# A helical minibinder on a Kocuria lipoprotein

The binder covers a surface of the LppP/LprE family lipoprotein from Kocuria where a helix lies beside a short strand of aromatic and aliphatic residues, with polar and charged loops around the rim.

Target sequence: MGHLIRLSTRTTAAAAGALLLAGGIAGPATASAPAPESRPQAASDGCPNDSPDYALRTAAPLLPPPFGPDEPNNPGWAIDSADTSTYDGCADLSWISVVAAGGTVSSPETIMLFSNGFYLGTASATHFGFEPKVERVDDATLKVTYRYPLEGDANAAPRGRAVSTFHYDAATGRVVHSGEFPPQ

Starting binder sequence: SEELRRRLRRAAIELYADAFRARGISLEDAEPVLDGLLRALGRGDERGRLQFYNIARQLFPDNDEAAKEMYREFLRMAERISEFLRELYREE

All structures and outcomes here are computed predictions, and none comes from an experiment. Each design edits the parent, meaning the best design so far, and is compared with it. Edits always refer to the binder.

## Helices 2 and 3 across the target strand

The first design makes Q58G in helix 3, where the glutamine lies against target L62 and Y119. Predicted affinity decreases sharply. No reliable binding pose emerges, perhaps because glycine gives up that packing and also loosens the helix.

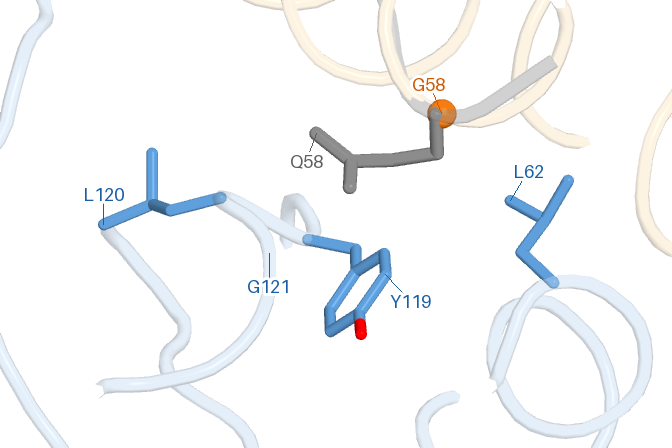
Q58G on the parent's pose near target L62, Y119 and L120, with the old side chain gray, the new residue orange and target residues blue. These views use one predicted model apiece and draw its polar contacts as dashes; the description keeps to bonds found in a majority of the models.

The next design combines E2H and R5L, at helix 1 positions without lasting target contact, with A40K in helix 2, where alanine rests on target F118. It ranks far lower. The binder sits differently, and none of the new residues holds a contact. Lysine may be too long and polar for the alanine's place, though its effect is not isolated.

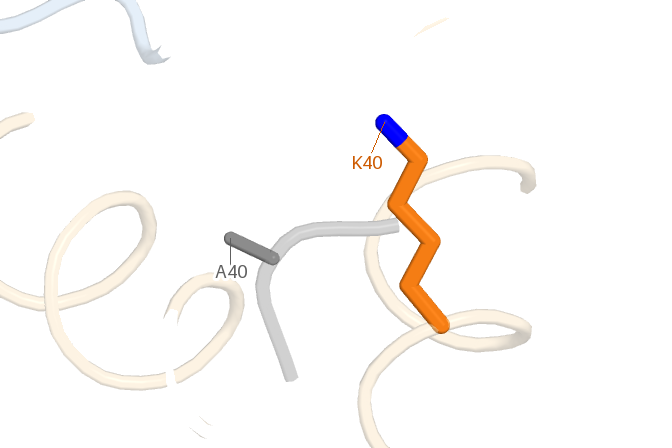
A40K, with the parent laid onto the new pose and no target residue near enough to draw.

E2D, away from the interface, comes with L50R and Q51R, which replace helix 3 residues touching target T172 and F118, respectively. The combination is predicted to impair binding severely. The binder's placement becomes uncertain, possibly because two adjacent arginines fit poorly where neutral side chains pack.

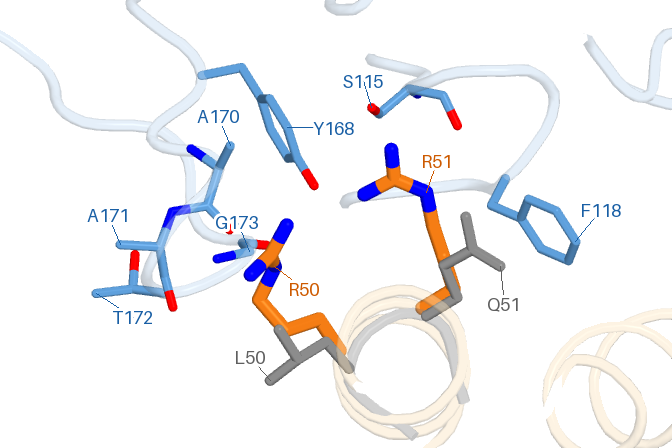
L50R and Q51R on the parent's pose, near target S115, F118 and T172.

Another design joins R9Y, D29V and R39K. Binder R9 has no steady partner and D29 leans on target P61, while R39 forms a salt bridge with target D50, hydrogen-bonds to the backbone of target G117 and lies against target F118. The result is far inferior by the score, with no dependable pose. Lysine keeps the charge but lacks arginine's flat, multiply bonding tip, which may matter, although the other edits could contribute.

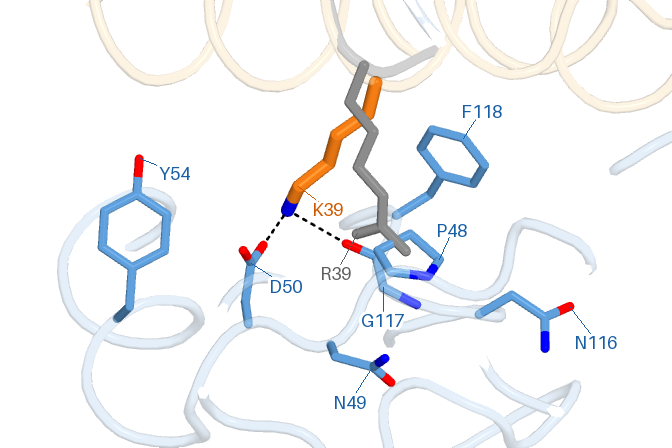
R39K among target D50, Y54, G117 and F118.

R57H replaces a helix 3 arginine that touches target R174 despite their shared positive charge. This design ranks lower. The pose changes, and the histidine finds no steady partner. Any relief from repulsion seems to be outweighed by lost packing.

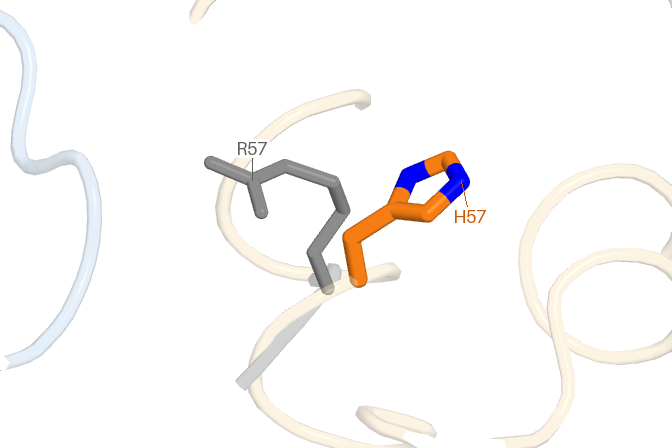
R57H, with the parent laid onto the new pose and no target residue within drawing range.

R6V, V33A and Q51D arrive together. Binder R6 makes no lasting contact, V33 sits against target P61 and L62, and binder Q51 meets target F118. Predicted affinity decreases greatly, and no convincing complex forms. A smaller hydrophobic group and a carboxylate beside an aromatic ring are both plausible costs, but they cannot be separated here.

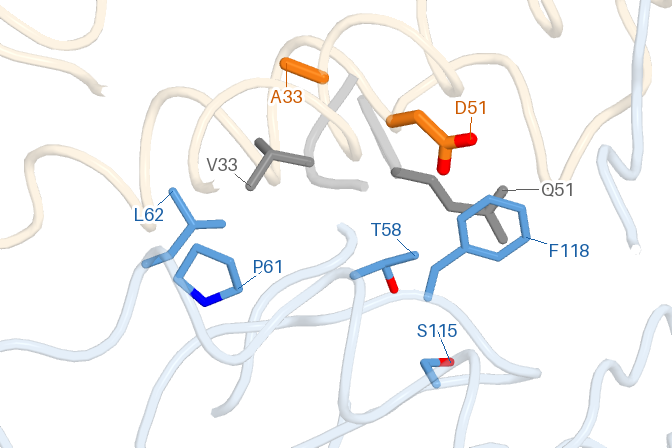
V33A and Q51D on the parent's pose, near target P61, L62 and F118.

On its own, A40S adds a hydroxyl to the alanine facing target F118. The edit is predicted to impair binding strongly, leaving the pose unresolved. Taken with the design containing A40K, this suggests that the position suits a small, nonpolar side chain.

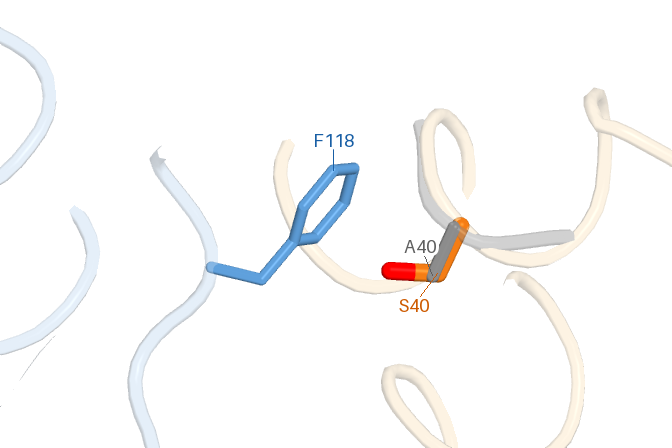
A40S on the parent's pose beside target F118.

## Along the target helix

Still working from the starting binder, P32L replaces a helix 2 proline that touches target T58. Predicted affinity increases greatly, and this design becomes the parent. The pose shifts, with the leucine lying against target R57. Leucine probably reaches the aliphatic stem of that arginine better, and removing proline may also make helix 2 more regular.

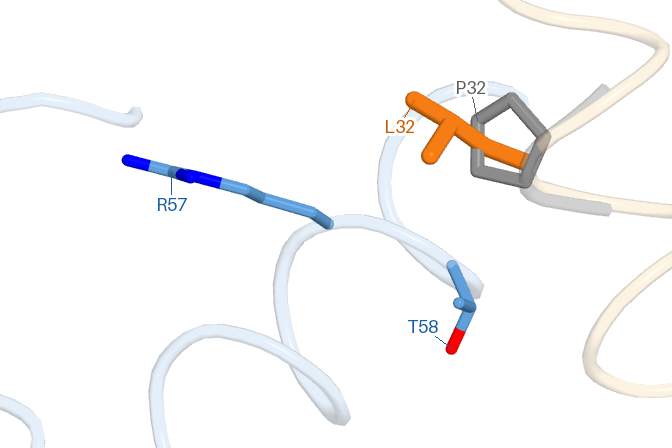
P32L near target R57 and T58, with the earlier binder laid onto the new pose.

Q58G is now made with L32 in place, again removing a glutamine that meets target L62 and Y119. The design ranks far below its parent. The binder shifts and the glycine only grazes target L62, so lost packing is again a likely cost.

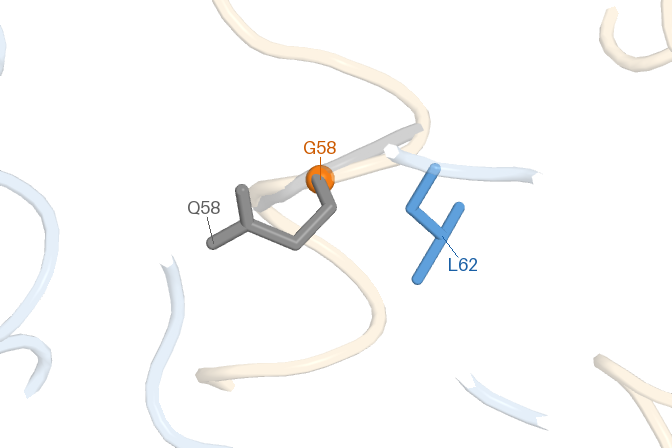
Q58G beside target L62, with the parent laid onto the new pose.

The following design combines G36H, R47K and Q58G. In the parent, G36 only brushes target Y54 and T58, binder R47 has no steady contact, and binder Q58 lies on target L62 and Y119. This design is superior by the score, and all three edits are carried forward with P32L.

In a different pose, binder H36 nestles against target T58, F118 and Y119, hydrogen-bonding to T58 and to the backbone of Y119. Binder K47 hydrogen-bonds to target N116, while G58 hardly reaches target L62. The histidine, which bridges the target's helix and strand, is a plausible source of the gain, but no design isolates it. Since Q58G alone ranks far lower in both earlier settings, the other edits may be compensating for it.

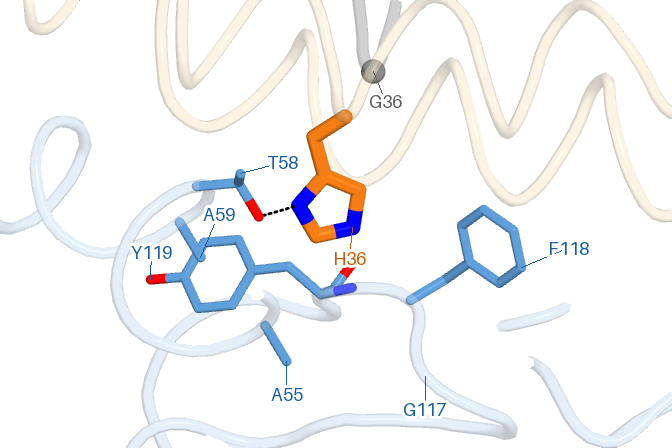
G36H among target T58, A59, F118 and Y119.

## Around target F118

R43P alters a helix 2 arginine that only skims target P28, A31 and S32. Against the new parent, it is far inferior by the score. No clear pose remains. Such light contacts hardly explain the loss; more likely, proline disturbs the local backbone.

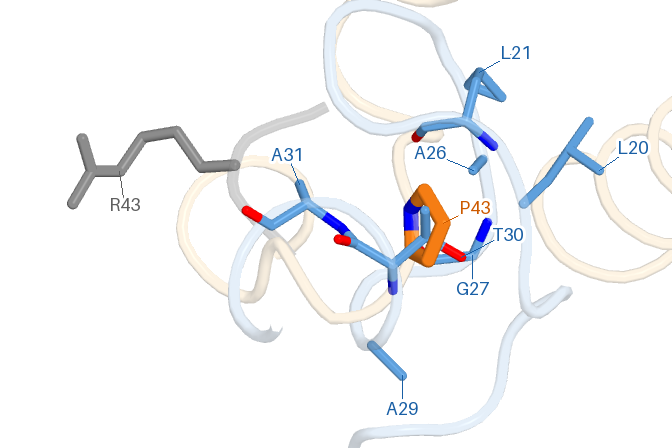
R43P on the parent's pose, near target A26, G27 and A31.

With Q51F, an aromatic ring replaces the glutamine resting on target F118. Predicted affinity decreases steeply, and the binder cannot be placed with confidence. The ring may be too bulky or rigid. Designs with arginine or aspartate here also rank far lower, though alongside other edits, so glutamine's size and neutrality may both count.

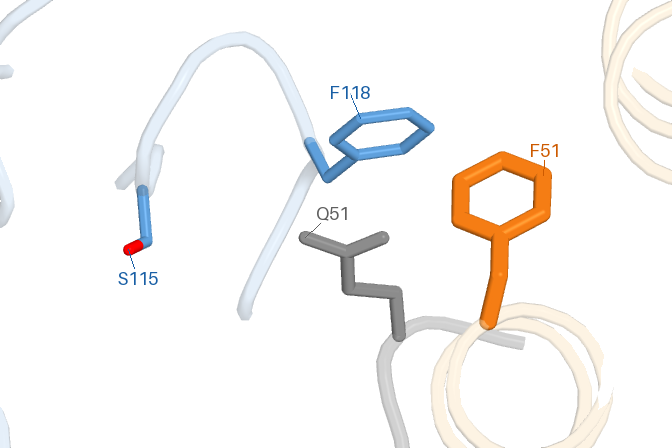
Q51F on the parent's pose, near target S115 and F118.

R39G removes the side chain that, in this parent, pairs with target D50 and lies across target Y54 and F118. The design ranks much lower and has no settled pose. Losing the salt bridge and aromatic packing together is the likely cause, consistent with the design containing R39K, where keeping the charge is not enough.

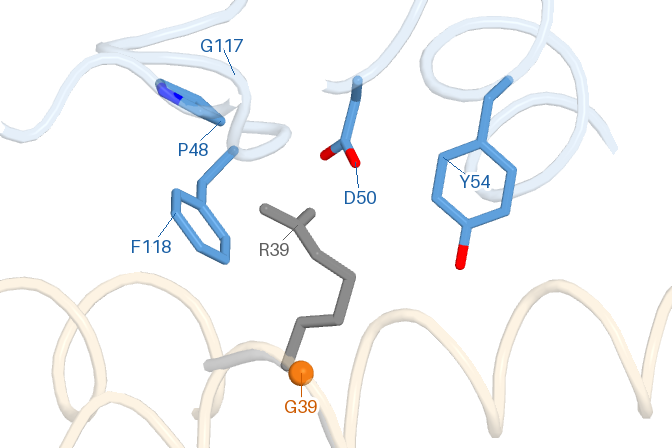
R39G on the parent's pose, near target D50, Y54 and F118.

## From target R57 to P61

L32T shortens the leucine that covers target R57 and T58. It is predicted to impair binding greatly. The binder adopts another pose, in which the threonine meets target P61. Like the original proline, threonine probably lacks leucine's nonpolar reach, and both are less favorable within a helix.

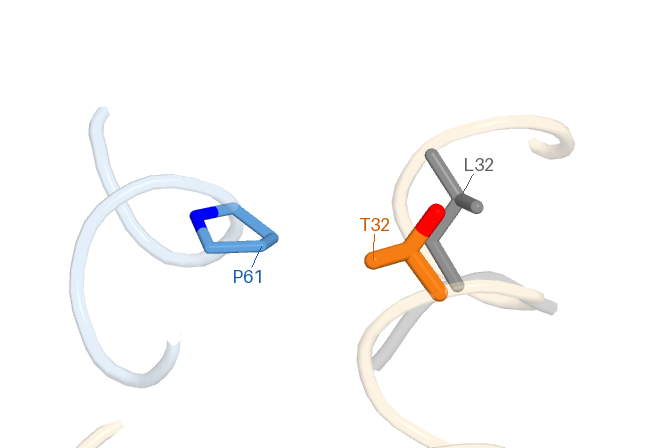
L32T beside target P61, with the parent laid onto the new pose.

In the loop before helix 2, I25E replaces an isoleucine lying against target P61. A large decrease in predicted affinity follows, with no trustworthy pose. A charged carboxylate is presumably a poor partner for the nonpolar proline ring.

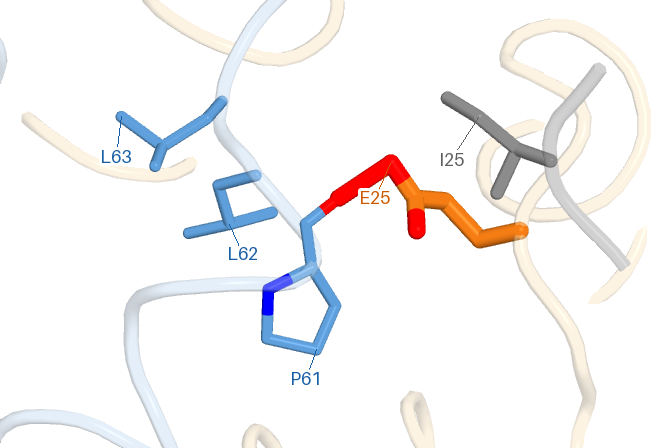
I25E near target P61, L62 and L63.

## The interface as a whole

The best design carries P32L, G36H, R47K and Q58G. It ranks far higher than the starting binder, and its interface is predicted with confidence.

Final binder sequence: SEELRRRLRRAAIELYADAFRARGISLEDAELVLDHLLRALGRGDEKGRLQFYNIARGLFPDNDEAAKEMYREFLRMAERISEFLRELYREE

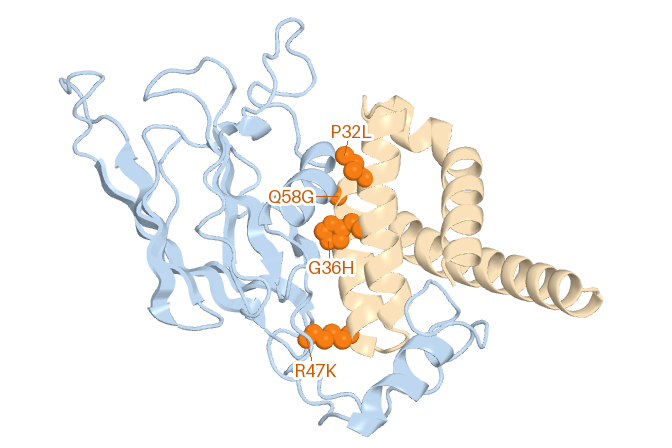
The final complex, with the target pale blue, the binder pale orange and side chains that differ from the start as orange spheres.

Along the target helix, the predictions favor nonpolar side chains: binder I25 and V33 on target P61, and a leucine at binder position 32 against target R57 and T58. Between that helix and the strand, the best design places H36, which can both pack and hydrogen-bond, while its K47 reaches target N116. Those two are supported only as a set with G58.

Around target F118, the favored binder residues are a small nonpolar A40, a neutral Q51 and an R39 that also pairs with target D50. Binder R57 is preferred to histidine despite the nearby positive charge of target R174. The predictions argue against adding polarity at the nonpolar contacts, placing a bulky ring at binder position 51 or proline at 43, and trimming a packing side chain to glycine without new contacts elsewhere.